# Shaping a minibinder for archaemetzincin

The target is an archaemetzincin from an unclassified Candidatus Hadarchaeia, possibly one domain of the full protein.

Target sequence: MIIEIVTMGEIPLKLPRDLAYKLEKIYAKLVDGCLVGASLGIPSAAYNAQRNQYDANLILNRLLHRITGENRVLGVFGVDLYTSSCNLNFIFGQAQCPGRVALISLHRLKSEYYGEKPNYKLLLKRATKEAVHELGHTFGLGHCSNLKCVMSFSNSISDVDKKSSAFCGVCEKKLHL

Starting binder, 63 residues: MKVLSISYKKGIFIYRVEYKGKIYYIYEKRGKFIKVYAPDEILSEEQKKEIIKEFEKNYININ

Predicted starting complex, target first:
């Protein structure tokens, strides 16, 4: 089983390449490696003009077409997300739980969104945490009450920055690591 | 040269590239290029060096 990273839109290859490295290390006991696959365009049908956001449910549906039997797909999206599944102002990501597809958005992980200078290392740290979180859902994990666990729910970028990219002992046991 | 995909497993990156209409696989470990493989031909040492040199133009942008 392989994690396939699929960027959507124009995202420089440095990010998905480095993310592949991070995910292979964290998921080493569950996966045989990572692949940065061919990118996809941004599906205009998922756009909600009133919100200026894309519906994650429709993006996840598009990613289902990349399932090939041995992969687990992580979409990496450069624009803002919401979900039609609940009433939130935005989301950092969404995934099937359990399932084969996960999605993260870089939009609100970028320092620029918060009025700060570009910071690649911080972006990669944040993207790694969100990717691990959403992929954890694909393995059937729910949210964790341990605020330091990567599976804890994040309401803000501060919550993302405070948690680890690692699973706590309870979540590791649930994954049979 | 165009990077078609990147795979990573156990410390080795493999870059699948298209160059002059052909597919090549470039293996990298810790910033060093350790192998070049072509599925449909046998490469000379000079051909391998050319492919690596051309790939290095992309590698600066992805490392």
């Amino acid at each position: 089983m392989i994690i396939e990273i699929v960027t959507m839109g124009e995202i420089p290859l440095k990010l998905p390449r480095d993310l592949a490295y991070k995910l292979e290390k964290i998921y080493a006991k569950l996966v045989d490696g990572c692949l940065v696959g061919a990118s996809l365009g941004i599906p205009s049908a998922a756009y909600n003009a009133q919100r200026n956001q894309y519906d994650a449910n429709l993006i996840l549906n598009r990613l289902l077409h990349r399932i090939t039997g041995e992969n687990r797909v992580l979409g990496v999206f450069g624009v803002d997300l919401y979900t039609s599944s609940c009433n939130l102002n935005f989301i950092f990501g969404q995934a099937q739980c359990p399932g084969r597809v996960a999605l993260i958005s870089l939009h609100r992980l970028k320092s620029e969104y918060y009025g700060e200078k570009p910071n690649y290392k911080l972006l990669l740290k944040r993207a790694t945490k969100e990717a691990v979180h959403e992929l954890g859902h694909t393995f059937g994990l729910g949210h964790c009450s341990n605020l330091k666990c990567v599976m804890s729910f994040s309401n803000s970028i501060s919550d993302v920055d405070k948690k680890s990219s690692a699973f706590c002992g309870v979540c590791e046991k649930k994954l049979h690591l | 040269m165009k990077v078609l995909s990147i795979s990573y497993k156990k410390g080795i990156f493999i870059y699948r590239v298209e160059y002059k209409g052909k597919i090549y696989y470039i293996y990298e470990k810790r910033g060093k290029f350790i192998k070049v493989y072509a599925p449909d031909e046998i490469l000379s040492e000079e051909q391998k060096k050319e492919i690596i040199k051309e790939f290095e133009k992309n590698y600066i942008n992805i490392n």

The site pairs a helical stretch of the target, including L13, K14, R17, Y21 and E24, with a strand running from C34 to V36. Each design is compared with the template, the best binder so far. All structures and shifts in binding are computed, and none has been checked by experiment.

## Design 1

Imagine changing K to M at position 9, I to L at 60 and I to A at 62. How does predicted affinity compare?

It is lower. M9 still rests on target D32, and L60 gains a backbone hydrogen bond to target K14. But small A62 gives up I62's packing against target L13 and R17, and contacts from binder V3, K10 and N63 disappear, perhaps outweighing the gains.

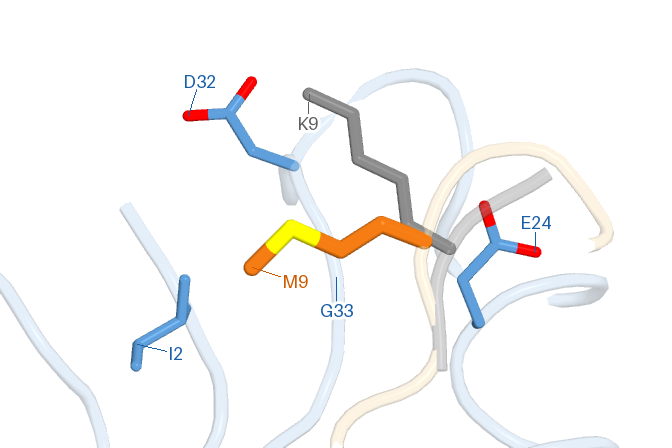
K to M at position 9 near target E24 and D32, with the old side chain gray, the new one orange and target residues blue. The close-ups each come from a single predicted structure, whose polar contacts are dashed; the text counts only contacts that most of the models share.

## Design 2

What is the predicted effect of Y to N at position 15, E to R at 28 and I to W at 62?

Strongly negative, with no reliable docking. Target R17 loses its hydrogen-bond partner Y15, and its salt-bridge partner E28 becomes a like charge. Repulsion is plausible, though bulky W62 could also crowd the site.

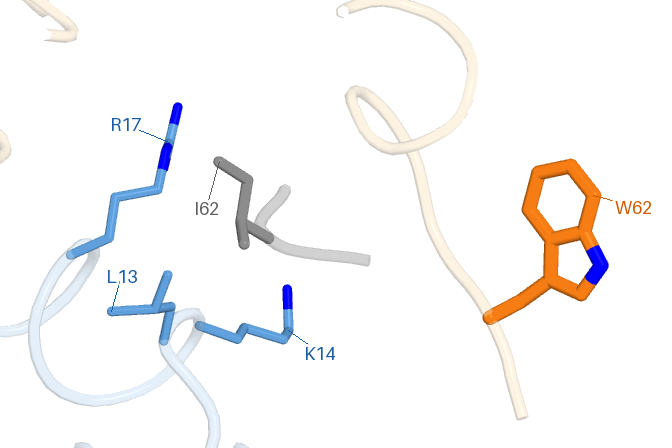
I to W at position 62, overlaid on the template's pose, with target L13, K14 and R17.

## Design 3

Do K to M at position 9 and I to A at 62 improve predicted recognition?

No, it worsens sharply, and the binder's placement becomes uncertain. This is design 1 without L60, so that leucine in the binder's helix appears to cushion the pair.

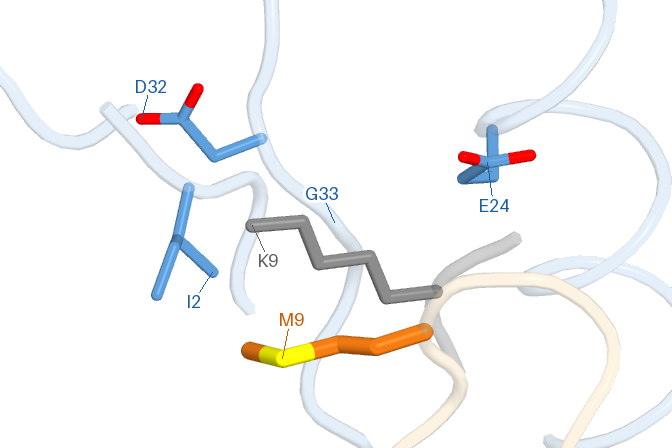
K to M at position 9 with target I2, E24, D32 and G33.

## Design 4

True or false: S to L at position 7 with I to A at 62 barely alters predicted binding.

False; it improves, and this becomes the template. S7, on the binder's first strand, only grazes the target, whereas L7 settles against target L35, a natural hydrophobic pairing. A62 trades packing for a backbone hydrogen bond to target K14, and binder Y59 reaches target L13. Since A62 also appears in two weaker designs, L7 is the likelier benefit.

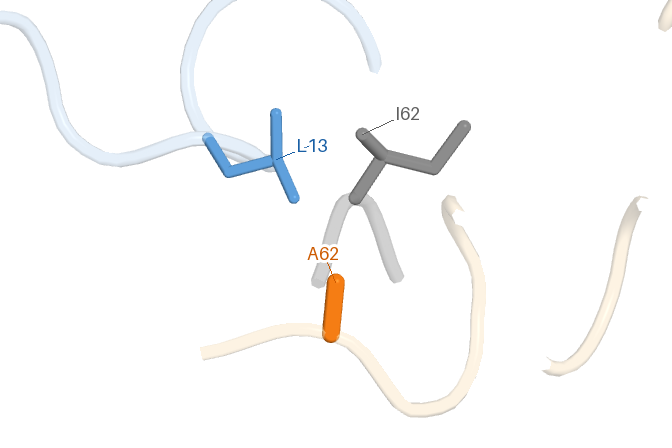
I to A at position 62 near target L13, with the preceding binder overlaid on this variant's pose.

## Design 5

On a budget that covers only predicted gains, do I to V at position 6 and L to P at 7 qualify?

They don't; computed binding plunges, leaving no trustworthy complex. In the template, I6 packs against target R17 and V36 and shares a backbone hydrogen bond with V36. Valine has less reach, and proline probably distorts the pairing strand.

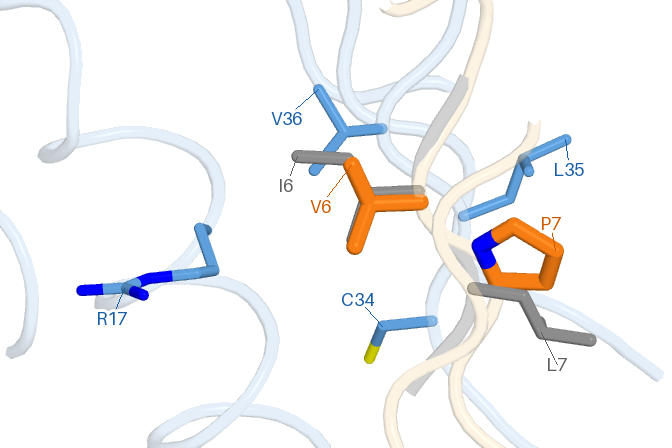
I to V at position 6 and L to P at 7, overlaid on the template's pose, with target R17, C34, L35 and V36.

## Design 6

Suppose S becomes V at position 5, K becomes S at 10 and N becomes R at 63. Where does predicted affinity land?

Far lower, without a dependable pose. All three original residues only brush the target, so their contacts do not explain the drop.

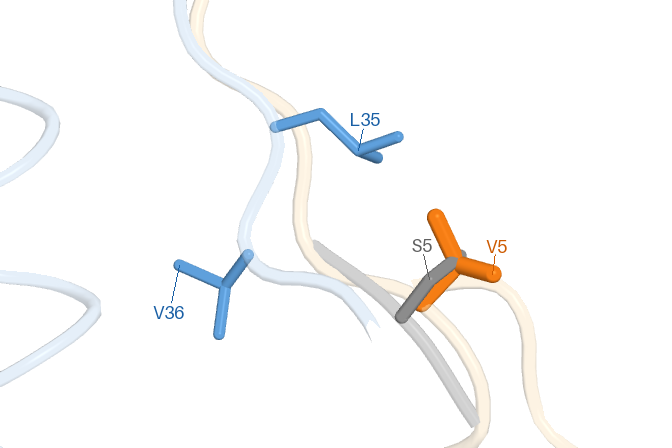
S to V at position 5, overlaid on the template's pose, with target L35 and V36.

## Design 7

How do K to G at position 10, K to R at 35 and Y to F at 59 affect predicted binding?

Neutrally, so the template stays. Binder position 10 still skims target E24, and position 35 makes no lasting contact. F59 loses target L13 but keeps R17, suggesting the tyrosine hydroxyl is dispensable.

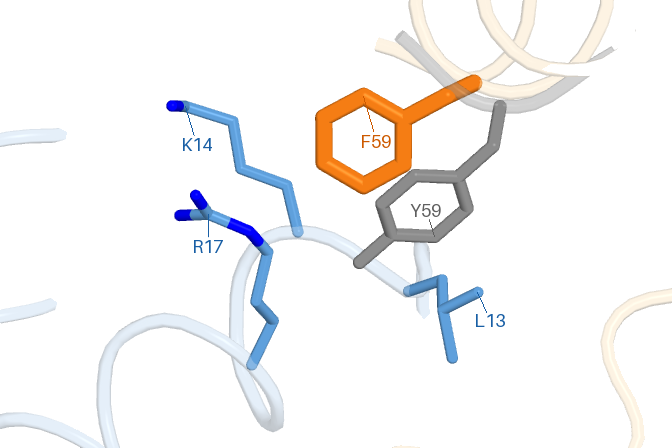
Y to F at position 59 with target L13, K14 and R17.

## Design 8

Is the target better recognized in the model with I to V at position 6 and F to L at 13?

No, much worse, and no convincing pose emerges. F13, on the binder's second strand, lies against target R17 and Y21, and leucine lacks its flat ring. V6 also features in design 5, making it a suspect, though it is never tested alone.

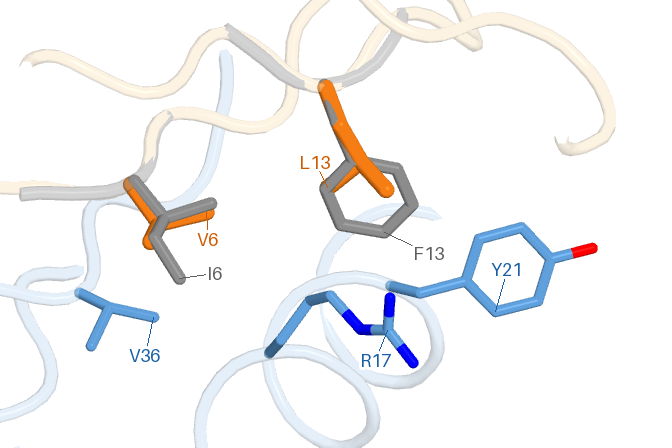
I to V at position 6 and F to L at 13, overlaid on the template's pose, with target R17, Y21 and V36.

## Design 9

True or false: E to D at position 46 with Y to F at 59 leaves predicted binding much the same.

True, and neither is kept. Binder position 46 has no stable target contact, while F59 preserves the packing on target L13 and R17.

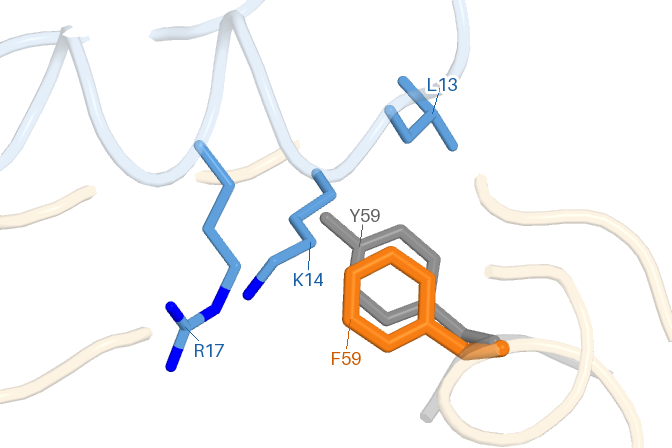
Y to F at position 59 beside target L13, K14 and R17.

## Design 10

If only predicted improvements earn funding, do L to I at position 7, Y to R at 8 and Y to W at 59 qualify?

They don't; modelled binding falls steeply and the docking is unreliable. Template Y8 packs against target Y21 and E24 while its backbone bonds to C34. Arginine might suit E24's charge but sacrifices the ring. The reshaped side chains at 7 and 59 could also contribute.

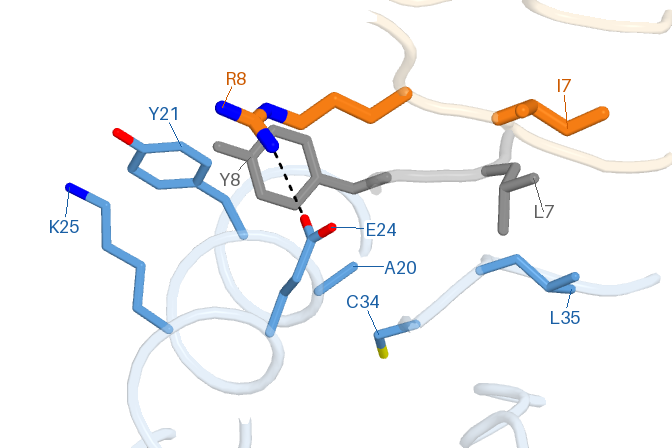
Y to R at position 8 and L to I at 7, with target Y21, E24, C34 and L35.

## Design 11

Picture K to M at position 9, E to I at 56 and I to L at 60. How does expected affinity compare?

It is higher, and all three changes enter the template. M9 stays on target D32, L60 keeps the backbone bond to target K14, and I56 makes no persistent contact. Binder Y59 newly packs against K14, hinting at a better-seated helix. M9 and L60 also appear in design 1, so their value may depend on the surrounding sequence.

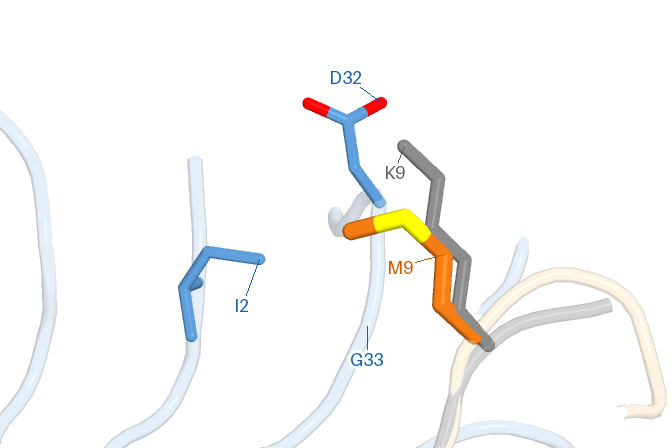
K to M at position 9 with target I2, D32 and G33.

## Design 12

What do M to L at position 9 and E to K at 28 do to predicted binding?

The effect is heavily negative, with no credible placement. Branched leucine may fit target D32 less well than flexible methionine. E28 only grazes target R17 in this template, but lysine would bring like charges together, echoing design 2.

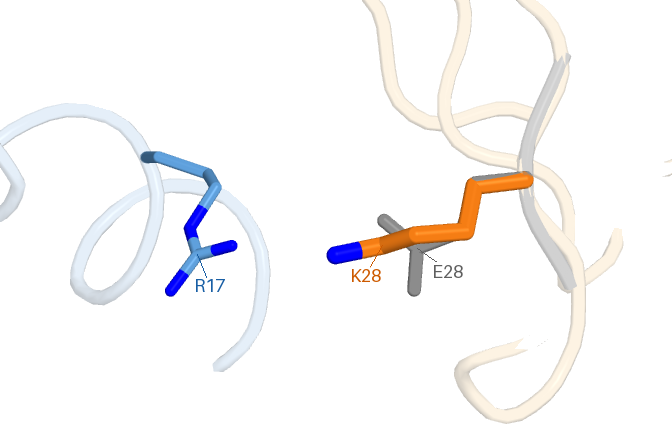
E to K at position 28, overlaid on the template's pose, with target R17.

## Design 13

Do F to Q at position 13 and Y to E at 59 sharpen computed recognition?

No, it deteriorates greatly. E59 forms a salt bridge with target R17 but abandons Y59's packing on L13, K14 and R17. Q13 loses F13's hold on target R17 and Y21, and binder Y8 shifts from E24 toward R17 and A20. A new charge pair apparently cannot replace so much packing.

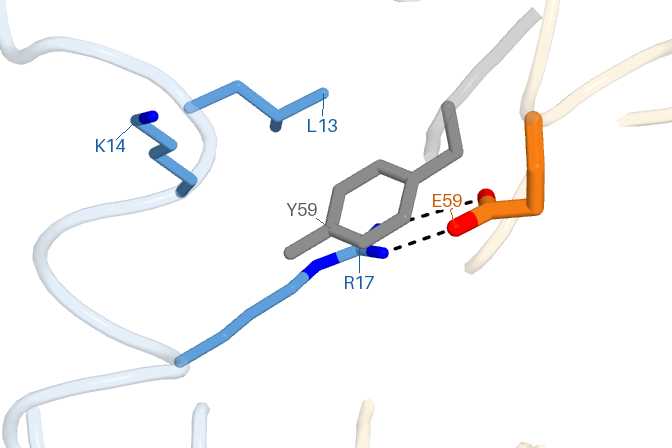
Y to E at position 59 with target L13, K14 and R17.

## Design 14

True or false: L to Y at position 4 with Y to W at 8 makes little predicted difference.

False; computed binding collapses, and no firm pose remains. L4 hardly meets target G37, while Y8 sits against target Y21 and E24. Either enlargement could obstruct the strand pairing.

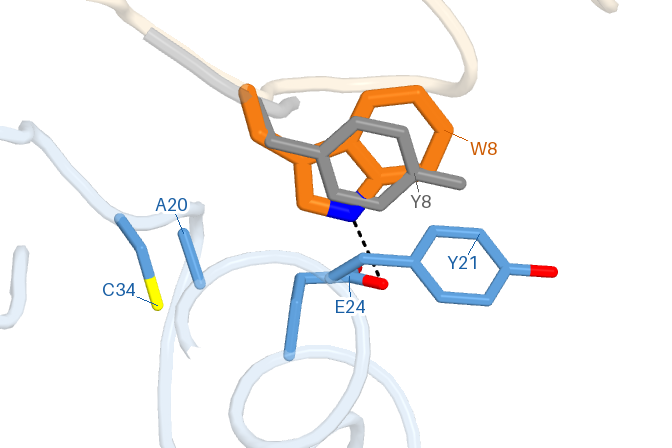
Y to W at position 8 with target A20, Y21, E24 and C34.

## Design 15

Do Y to F at position 59 and A to E at 62 merit a budget reserved for predicted gains?

They don't; modelled binding is flat. F59 keeps target L13 and R17 but releases K14, and positions 60 and 62 lose their backbone bonds to K14. New packing from binder V3 on L13 and N63 on K14 may compensate.

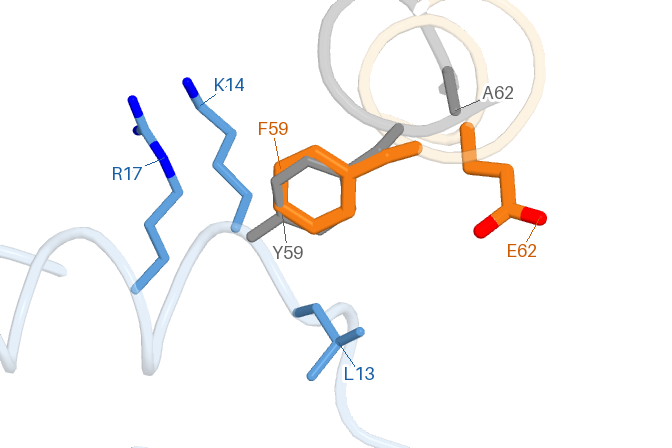
Y to F at position 59 and A to E at 62, with target L13, K14 and R17.

## Design 16

Imagine F to L at position 55 and Y to I at 59. Where does predicted affinity stand?

Higher, making this the template. I59 packs against target K14 and R17 and adds a backbone-to-backbone hydrogen bond with K14, while positions 60 and 62 lose their bonds to it. Binder V3 regains target L13. The smaller side chain may let the helix approach more closely, though L55, with no steady target contact, could help indirectly.

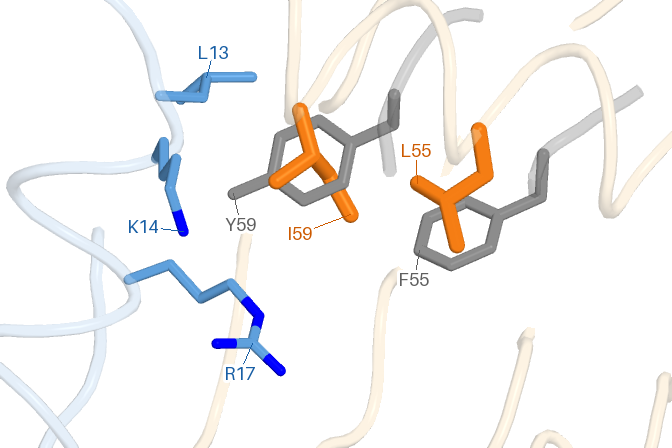
Y to I at position 59 and F to L at 55, with target L13, K14 and R17.

## Design 17

What is the predicted effect of S to H at position 5 and L to F at 7?

Negative, so neither is kept. H5 packs against target L35 and G37, and F7 reaches I2 and C34 as well as L35. The added contacts do not explain the loss, though two rings may crowd the paired strands.

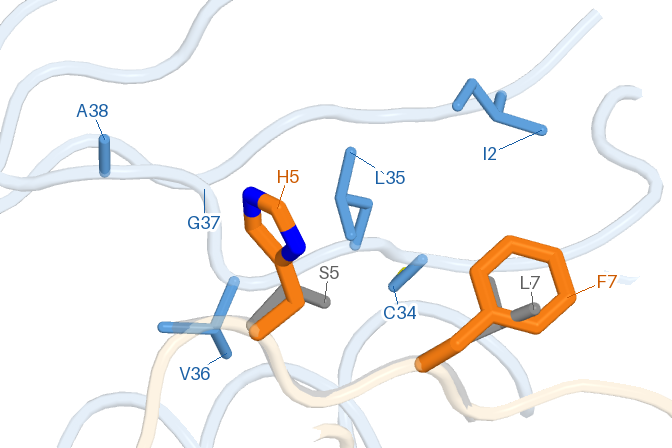
L to F at position 7 and S to H at 5, with target I2, C34, L35 and G37.

## What does this target want?

The best binder is design 16, predicted to bind far better than the start, with a confidently modelled interface. It carries forward L7, M9, L55, I56, I59, L60 and A62.

Final sequence: MKVLSILYMKGIFIYRVEYKGKIYYIYEKRGKFIKVYAPDEILSEEQKKEIIKELIKNILNAN

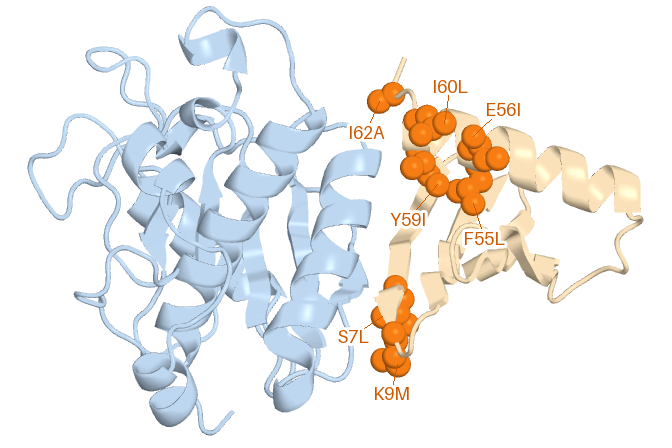
The final complex, with the target pale blue, the binder pale orange and side chains that differ from the start as orange spheres.

The predictions favor a first strand that pairs with the target's, through backbone bonds from binder I6 to V36 and binder Y8 to C34. Along it they favor isoleucine at 6, leucine at 7 against target L35, tyrosine at 8 against Y21 and E24, and methionine at 9 over D32 and G33.

Target R17 is the hub, met by the binder's aromatic F13, hydrogen-bonding Y15 and acidic E28. Nearby, the models favor aliphatic I59 and L60 against target K14, with binder V3 on L13 and small A62 beside P12.

The predictions discourage proline or added bulk in the first strand, shortening I6, replacing Y8 or F13, a positive charge at 28, and trading packing at 59 for charge. Each warning comes from changes made in combination, so the blame on any single residue remains an inference.